Fitting an antibody Fv to a charged endonuclease surface

A surface that mixes acids, bases and small hydrophobic patches poses a chemical problem: a binder must replace the water around each polar group it covers while still packing closely. Here that surface is formed by helices and loops of an endonuclease from Candidatus Nealsonbacteria. Every structure and outcome described comes from computational prediction, not measurement.

Target sequence: MKEKLNVAREKLLGLYGIGPETADTILLYALDRPTFVIDAYTQKLVKKEKIAKNLEYNYLKQLFEENLPKDTILFQSFHTLIIVDQKGREGSMMRIV

Starting Fv: VH: EVQLVQSGPELKKPGASVKVSCKASGYSSTYQDINWVRQAPGQGLEWMGWIDIKTGETTYADDFKGRFVFSLDTSVSTAYLQISSLKAEDTAVYYCERSVVEDNWGQGTLVTVSS VL: DIQVTQSPSSLSASVGDRVTITCITSTDDALFINWYQQKPGKVPKLLISGDDDLEPGVPSRFSGSGSGTDFTLTISSLQPEDVATYYCLQFQGDRKTFGQGTKVEIK

Folding the sequences together gives this model.
Amino acid sequence: MKEKLNVAREKLLGLYGIGPETADTILLYALDRPTFVIDAYTQKLVKKEKIAKNLEYNYLKQLFEENLPKDTILFQSFHTLIIVDQKGREGSMMRIV
Amino acid sequence: EVQLVQSGPELKKPGASVKVSCKASGYSSTYQDINWVRQAPGQGLEWMGWIDIKTGETTYADDFKGRFVFSLDTSVSTAYLQISSLKAEDTAVYYCERSVVEDNWGQGTLVTVSS
Amino acid sequence: DIQVTQSPSSLSASVGDRVTITCITSTDDALFINWYQQKPGKVPKLLISGDDDLEPGVPSRFSGSGSGTDFTLTISSLQPEDVATYYCLQFQGDRKTFGQGTKVEIK
């Protein structure tokens, strides 16, 4: 029986040293659950492309989750592309939001 | 426009508890984080963590895991910081802050812990 | 956890001087910073967001720059009203860390 995503996430957040970014990374990549991960590369992209002024973790997580289909592989791919794009210095994201 | 109004100063003895409130007033229809920031007298700012106003989810900086608890009462648009087992070194001004479209800080709450 | 070193811890300069404050991080892994001003007895005020974006109403003599692990706040021509303590705040996802502050005074 698979736990509800919010319950699994809450359990991870209860562990010492585990914050939202780490919890969402584990859920998304290790447990294949559809929760979007916000990291500093995401925050830089959002600021640079003027997608939003608010750069707080939970605000951005909700922004992406509400504007993308709720799909684990899509979330993994999109998060990875943001990282590659930002490390590349020359890429731009397709407008999504 | 949203304003953050905090509860008044507190004077406590070591071992007691305190609960600081942070009421959001004005236009408050957003699902935003409330950050808590500590400033001991004559010292710098310390980020303590945040609470998600929509879900009640909390994140604590490592130094603030334990005796410090963030909570919400959404019926009165109020966030709380509770500090248990107060120590002299907890003496500080405690700010709530919301970084949304523009910077928004509460006025701060002085908590003094003195034997 | 992120370690942040802000320098100098204090400085004293004359009106009109160029003032530079630095913020150095323990990692270069996709960080960005905000700069805050706190005048004596006042709450902090955001000056610069996202490394270099000047907030509305902030005088143009303030600027932010840097990348990787070195970030700089510059006051091109120090004014009497700029007497304050300045803090960098670093973001990495869900974590934030303040520098220890730089106190700026007029000679």
């Amino acid at each position: 029986m698979k736990e509800k995503l919010n319950v699994a996430r809450e359990k991870l957040l209860g562990l010492y040293g585990i914050g939202p970014e780490t919890a969402d990374t584990i859920l998304l990549y290790a447990l294949d659950r559809p929760t979007f991960v916000i990291d500093a590369y995401t925050q830089k992209l959002v600021k640079k492309e003027k997608i939003a002024k608010n750069l707080e973790y939970n605000y951005l997580k909700q922004l992406f989750e509400e504007n993308l289909p709720k799909d684990t592989i899509l979330f993994q791919s999109f998060h990875t592309l943001i990282i590659v794009d930002q490390k590349g210095r020359e890429g731009s994201m397709m407008r999504i939001v | 426009e949203v304003q953050l109004v905090q509860s008044g100063p507190e004077l406590k003895k070591p071992g007691a508890s305190v609960k600081v409130s942070c009421k959001a007033s004005g236009y408050s229809s957003t699902y935003q984080d409330i950050n808590w920031v500590r400033q001991a007298p004559g010292q710098g700012l310390e980020w303590m963590g945040w609470i998600d106003i929509k879900t009640g989810e909390t994140t604590y900086a490592d130094d603030f895991k334990g005796r410090f608890v963030f909570s919400l009462d959404t019926s009165v648009s109020t966030a709380y910081l509770q500090i248990s087992s107060l120590k002299a070194e907890d003496t500080a001004v405690y700010y709530c802050e919301r970084s949304v479209v523009e910077d928004n800080w509460g006025q701060g709450t002085l908590v003094t812990v003195s034997s | 956890d992120i370690q942040v070193t802000q320098s100098p811890s204090s400085l004293s300069a004359s009106v009109g001087d160029r003032v530079t404050i630095t913020c150095i991080t323990s990692t270069d892994d996709a960080l960005f910073i905000n700069w805050y001003q706190q005048k004596p007895g006042k709450v902090p005020k955001l000056l610069i967001s996202g490394d270099d974006d000047l907030e509305p109403g902030v005088p143009s003599r303030f600027s932010g720059s840097g990348s990787g692990t070195d970030f700089t706040l510059t006051i091109s021509s120090l004014q009497p009203e700029d007497v304050a303590t300045y803090y960098c705040l670093q973001f990495q996802g869900d974590r934030k860390t303040f520098g220890q502050g730089t106190k700026v005074e007029i000679k």

Numbering is sequential along each chain. Antibody residues are marked heavy or light, and all others belong to the target. The baseline is the best design so far.

The first variant carries heavy p.Thr59His, at a CDR-H2 position resting against Pro20. Predicted affinity is higher, and this becomes the baseline. Histidine keeps the contact, perhaps offering the proline a broader face. Elsewhere, hydrogen bonds appear from heavy Gln32 to Gln62 and from heavy Glu57 to Asn58.

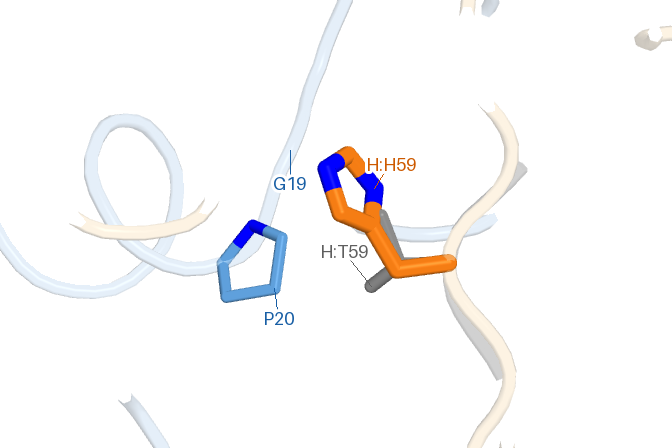
Heavy p.Thr59His, with the old side chain gray, the new one orange, and target Gly19 and Pro20 blue. The close-ups each come from a single predicted structure, whose polar contacts are dashed; the description keeps to bonds found in a majority of the models.

Light p.Asp94Arg replaces a CDR-L3 aspartate that lies against Pro20 and Tyr57 and hydrogen-bonds to the Glu21 backbone, despite their like charges. The predicted loss is large. No reliable binding geometry emerges. Arginine might seem to complement Glu21, but its side chain cannot accept a backbone hydrogen bond and may be too bulky.

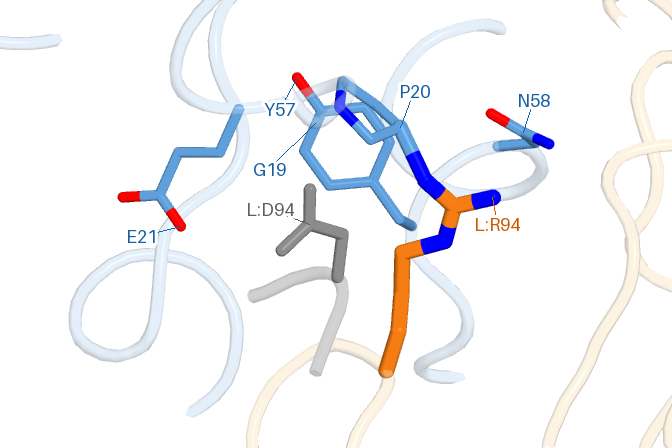
Light p.Asp94Arg beside Pro20, Glu21 and Tyr57.

Heavy p.Ser29Ala changes a residue grazing Tyr59, and light p.Gly93Ser one whose backbone bonds to Gln43. The pair is predicted to be neutral and is not kept. The alanine makes no lasting contact. Light Ser93 retains the Gln43 bond, touches Asp39 and bonds to Glu21 and the Ile38 backbone, gains possibly offset by the cost of displacing water.

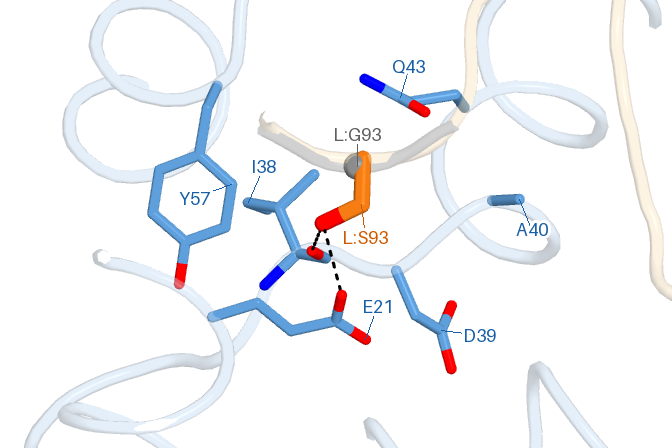
Light p.Gly93Ser among Glu21, Ile38, Asp39 and Gln43.

Light p.Gln92Tyr, at a contact with Ala40, is next combined with light p.Asp94Arg, at the bond to the Glu21 backbone. This variant is far inferior by the score. Again the complex cannot be placed reliably, so tyrosine does not rescue the charge reversal.

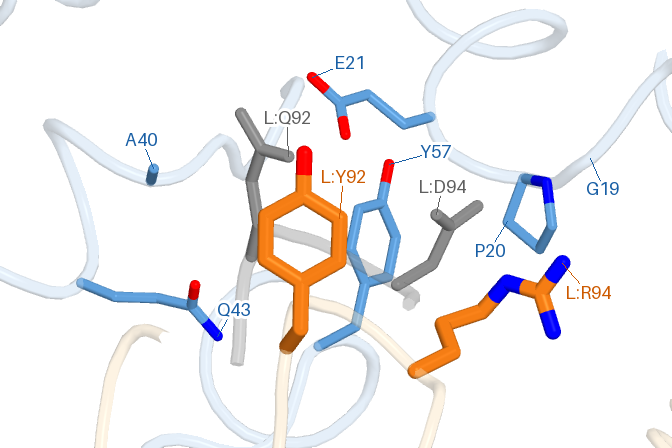
Light p.Gln92Tyr and p.Asp94Arg near Pro20, Glu21 and Ala40.

Heavy p.Ser99His replaces a CDR-H3 hydrogen-bond partner of Glu56, while light p.Ala30Tyr enlarges a CDR-L1 residue nestled against Ala40, Tyr41 and Lys44. Together they are computed to be unfavorable. Histidine only brushes Asn54, and tyrosine keeps just Lys44, suggesting that neither fits where its smaller predecessor sits.

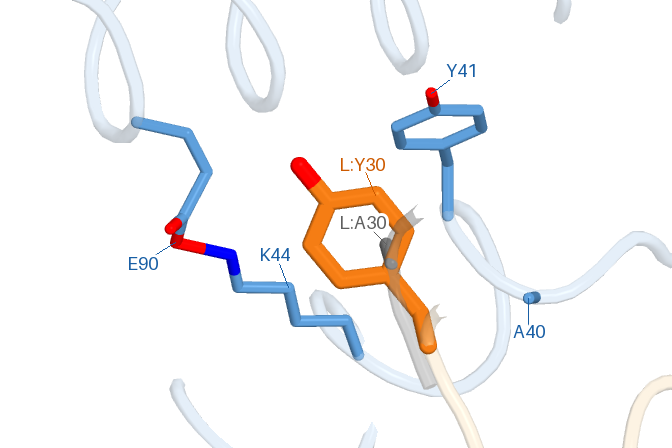
Light p.Ala30Tyr with Ala40, Tyr41 and Lys44.

Heavy p.Glu57Leu removes a glutamate that pairs with Arg9, touches Leu13 and bonds to Asn58. It comes with light p.Phe32Tyr, whose original ring lies across Gln43, Lys44 and Lys47. Predicted affinity is lower. Leucine touches only Glu10, while tyrosine adds Leu55 and a bond to the Lys44 backbone. Loss of the glutamate's polar interactions is a plausible cause.

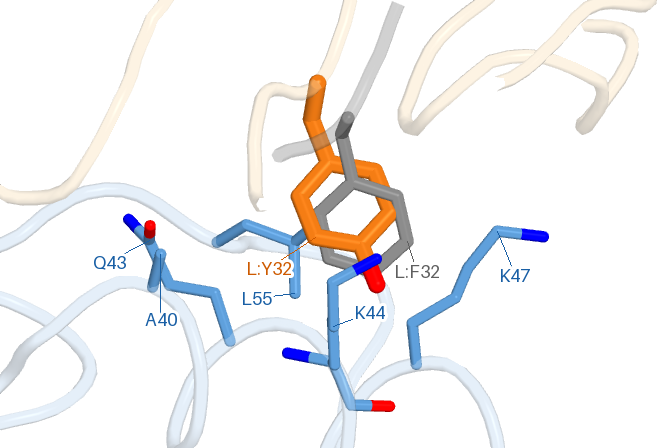
Light p.Phe32Tyr beside Gln43, Lys44, Lys47 and Leu55.

Heavy p.Glu57Trp replaces the same partner of Arg9, alongside light p.Gly93Tyr at the backbone bond to Gln43. The combination is predicted to be strongly deleterious. Tryptophan leans on Asn6 and Arg9 without a salt bridge, and heavy Asp52 loses its bond to Asn58. Tyrosine keeps the Gln43 bond and meets Glu21, Asp39 and Ala40. Lost charge pairing and crowding may both contribute.

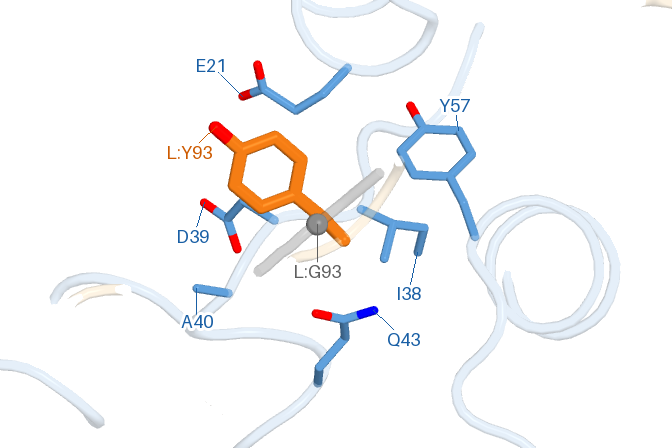
Light p.Gly93Tyr among Glu21, Asp39, Ala40 and Gln43.

The next variant combines heavy p.Asn35Gln, marginally in contact with Glu56, heavy p.His59Tyr, on Pro20, and light p.Phe32Glu, on Gln43, Lys44 and Lys47. A predicted loss follows. Glutamine bonds to Glu56 and tyrosine covers Gly19 and Pro20, but glutamate only skims Lys47 and Leu55. Light position 32 appears to need nonpolar packing despite the nearby lysines.

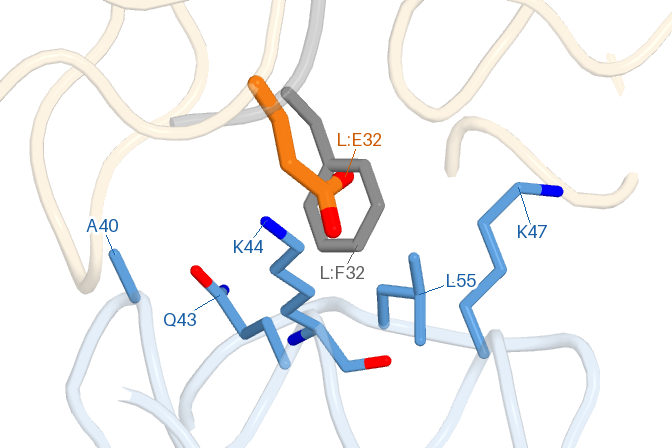
Light p.Phe32Glu near Gln43, Lys44, Lys47 and Leu55.

Light p.Gly93Leu alone alters the glycine bonded to Gln43. It is inferior by the score. Leucine reaches Asp39, but the Gln43 bond disappears and heavy His59 leaves Pro20, as though the branched side chain pushes the interface out of register.

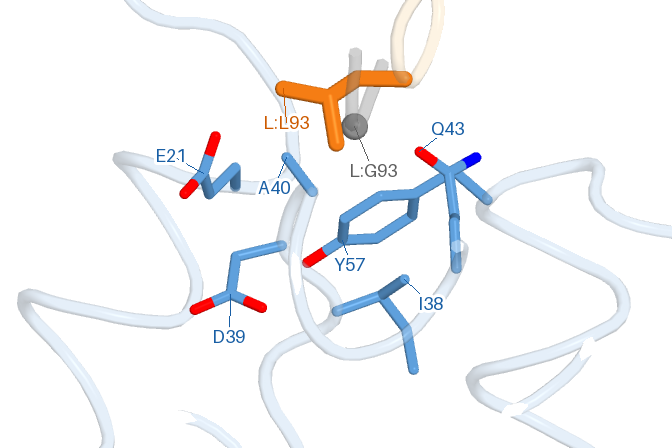
Light p.Gly93Leu beside Asp39 and Gln43.

Heavy p.Tyr31Lys changes a residue brushing Asn54, light p.Ser49Arg a framework residue bonded to Lys47, and light p.Phe91Tyr a ring against Gln43, Leu55 and Glu56. The set is computed to be unfavorable. Lysine and arginine scarcely reach Gln62 and Lys53, respectively. Tyrosine bonds to Glu56 but leaves Gln43 and Leu55. Reduced packing, or added positive charge near target lysines, could be responsible.

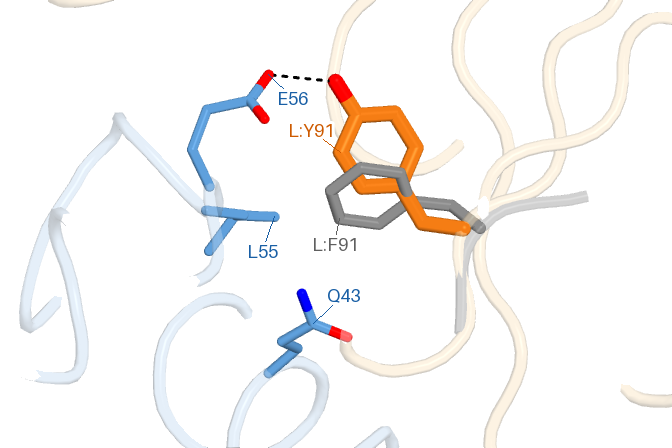
Light p.Phe91Tyr with Gln43, Leu55 and Glu56.

Heavy p.Asp33Asn neutralizes an acid close to Glu56, and light p.Phe32Tyr again alters the ring on Gln43, Lys44 and Lys47. Predicted affinity is essentially unchanged, and the baseline stands. Asparagine bonds to Glu56 and Asn58, while tyrosine rests on Gln43 and Leu55. Heavy Gln32 and heavy Glu57 lose interactions with Asn58, perhaps cancelling the relief of repulsion.

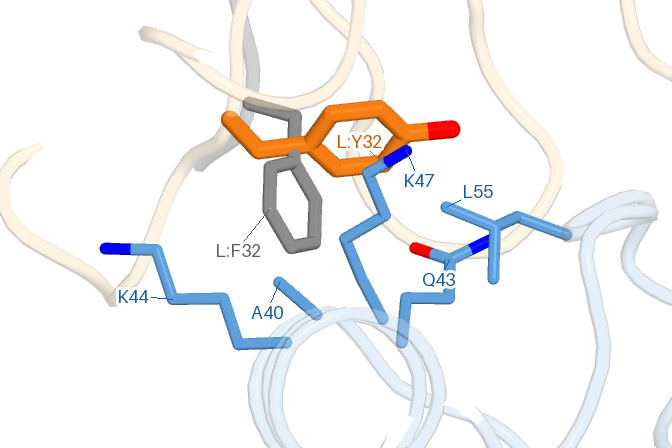
Light p.Phe32Tyr near Gln43, Lys44, Lys47 and Leu55.

Heavy p.Tyr31Val, at the faint Asn54 contact, accompanies heavy p.Asp52Glu, which lengthens an acid bonded to Asn58. The result is a predicted loss. Valine finds no steady partner, and glutamate touches Asn58 without bonding, suggesting that this hydrogen bond depends on side-chain length.

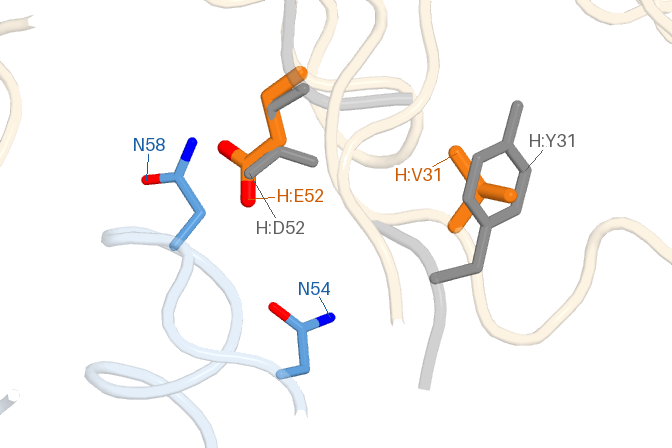
Heavy p.Tyr31Val and p.Asp52Glu with Asn54 and Asn58.

Light p.Phe32Tyr, on Gln43, Lys44 and Lys47, now joins light p.Phe91Ser, on Gln43, Leu55 and Glu56, and light p.Asp94Glu, at the Glu21 backbone. These mutations are predicted to be deleterious together. Glutamate preserves the aspartate's contacts and tyrosine meets Gln43 and Leu55, but serine loses touch with the target. The missing bulk at light position 91 is a likely cost.

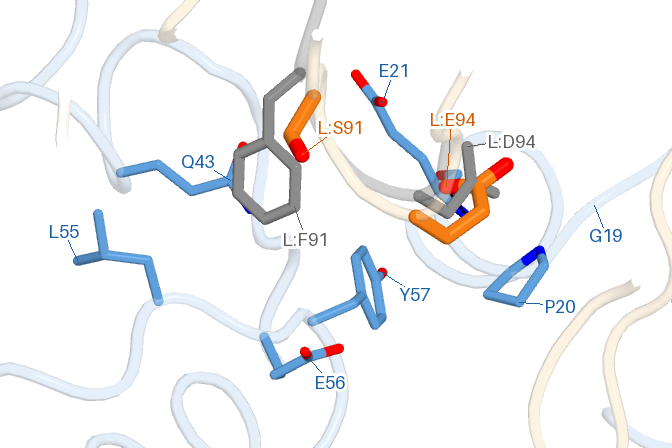
Light p.Phe91Ser and p.Asp94Glu near Glu21, Gln43, Leu55 and Tyr57.

Light p.Phe32Leu replaces the ring on Gln43, Lys44 and Lys47, while light p.Gly93Ser revisits the glycine bonded to Gln43. This variant is superior by the score and becomes the baseline. Leucine holds Gln43 and Lys44, and serine again bonds to Glu21, Ile38 and Gln43. Lys44 gains a salt bridge with light Asp51 and a bond to the light Leu31 backbone, while Lys47 bonds to the light Gly50 backbone. Since the earlier serine-containing pair is neutral, the smaller leucine may help by letting these loops settle closer.

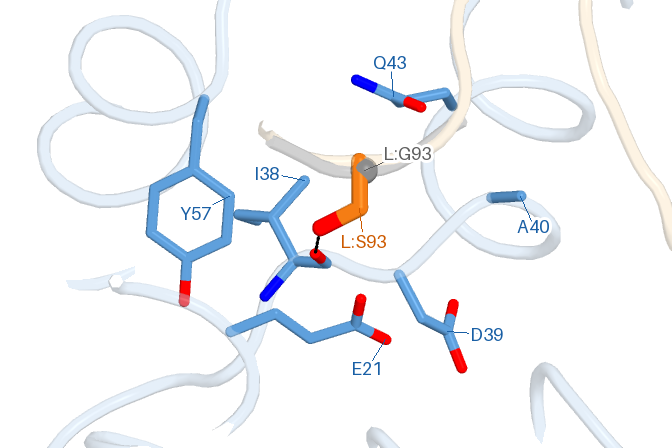
Light p.Gly93Ser with Glu21, Ile38, Asp39 and Gln43.

Heavy p.Tyr31Gln changes a ring now lying on Asn58 and Tyr59, and light p.Asp94Thr replaces the acid bonded to the Glu21 backbone. Predicted affinity is much lower. Glutamine only grazes Asn54 and Tyr59. Threonine keeps Pro20 and Tyr57 but lacks the backbone bond, and the salt bridge from light Arg95 to Glu21 vanishes. Both sites may contribute.

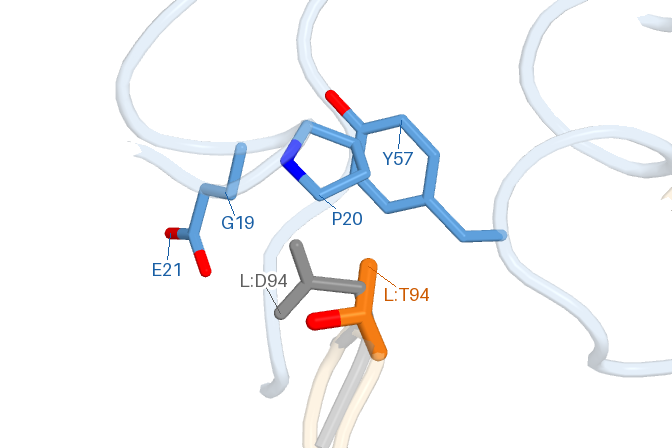
Light p.Asp94Thr beside Pro20, Glu21 and Tyr57.

Heavy p.Ser99Phe replaces a serine now only skimming Asn54 and Glu56. With it come light p.Leu31Pro, at the backbone bond to Lys44, and light p.Phe91Leu, on Gln43 and Leu55. There is a predicted gain, and all three enter the baseline. Phenylalanine lies against Lys53 and Asn54, bonding to the latter through its backbone, while both light positions keep their contacts. Heavy Asn35 also bonds to Glu56, and light Asp29 to Tyr41. New packing and a proline-stiffened loop are plausible reasons, though neither is isolated.

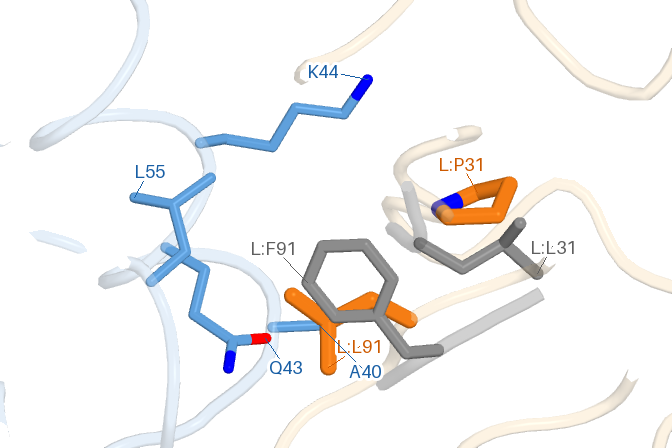
Light p.Leu31Pro and p.Phe91Leu near Gln43, Lys44 and Leu55.

Light p.Asp52Tyr removes a CDR-L2 salt-bridge partner of Lys47, and light p.Asp94Val the acid at the Glu21 backbone. The pair is computed to be unfavorable. Tyrosine hardly reaches Lys47. Valine retains Pro20 and Tyr57, but Glu21 loses both the backbone bond and its pairing with light Arg95. Packing alone seems a poor substitute.

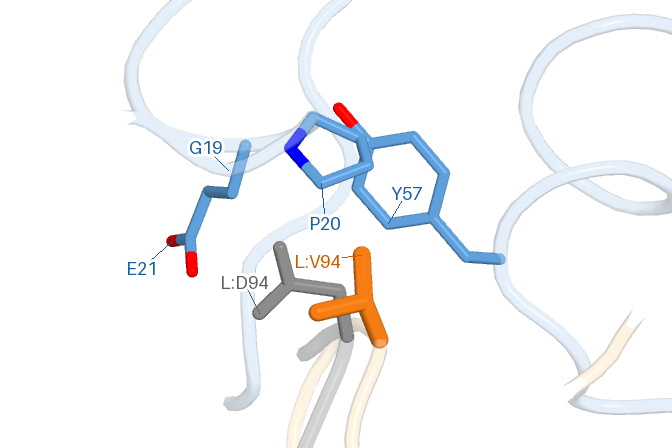
Light p.Asp94Val with Pro20, Glu21 and Tyr57.

Heavy p.Phe99Lys replaces the ring on Lys53 and Asn54, light p.Ser93Gly removes the hydroxyl beside Glu21 and Ile38, and light p.Asp94Ser changes the partner of the Glu21 backbone. Predicted affinity is lower. Lysine and glycine keep only their backbone bonds, to Asn54 and Gln43. Serine touches Pro20 and Tyr57 without bonding to Glu21, which also loses light Arg95. The cost is probably shared.

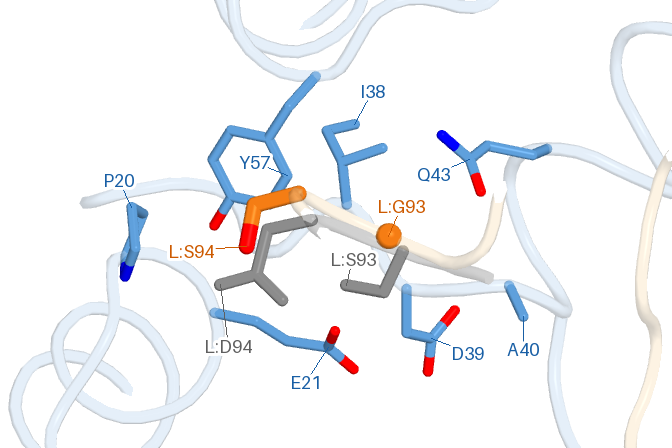
Light p.Ser93Gly and p.Asp94Ser among Pro20, Glu21, Ile38 and Gln43.

The best design therefore carries heavy p.Thr59His and p.Ser99Phe with light p.Leu31Pro, p.Phe32Leu, p.Phe91Leu and p.Gly93Ser. It is far superior to the start by the score, and its interface is predicted with confidence.

Final Fv: VH: EVQLVQSGPELKKPGASVKVSCKASGYSSTYQDINWVRQAPGQGLEWMGWIDIKTGETHYADDFKGRFVFSLDTSVSTAYLQISSLKAEDTAVYYCERFVVEDNWGQGTLVTVSS VL: DIQVTQSPSSLSASVGDRVTITCITSTDDAPLINWYQQKPGKVPKLLISGDDDLEPGVPSRFSGSGSGTDFTLTISSLQPEDVATYYCLQLQSDRKTFGQGTKVEIK

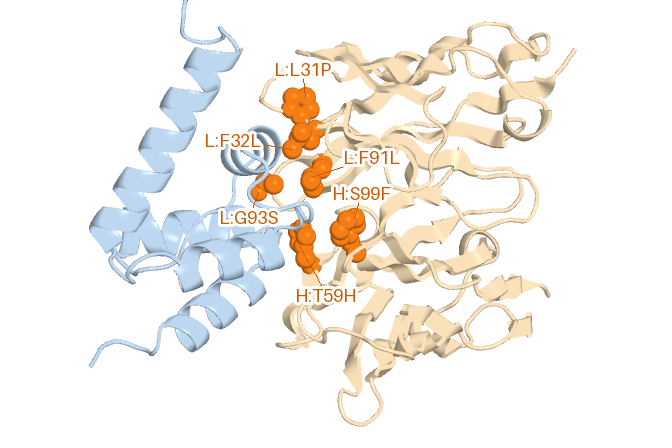
The final complex, with the target pale blue, the binder pale orange and mutated side chains as orange spheres.

The predictions favor a compact polar grip on Glu21, formed by light Ser93, light Asp94 and light Arg95. The aspartate's backbone hydrogen bond appears to outweigh the nearby like charge. Other acids suit specific partners: heavy Glu57 for Arg9, heavy Asp52 for Asn58, and light Asp51 and light Asp52 for Lys44 and Lys47. For packing, the models prefer histidine at heavy 59 against Pro20 and, within the combinations tried, leucines at light 32 and 91, alanine and proline at light 30 and 31, and phenylalanine at heavy 99. They argue against bulky residues at light 93, glutamate at light 32, a small polar residue at light 91, hydrophobic replacements for heavy Glu57, and above all a positively charged arginine in place of light Asp94.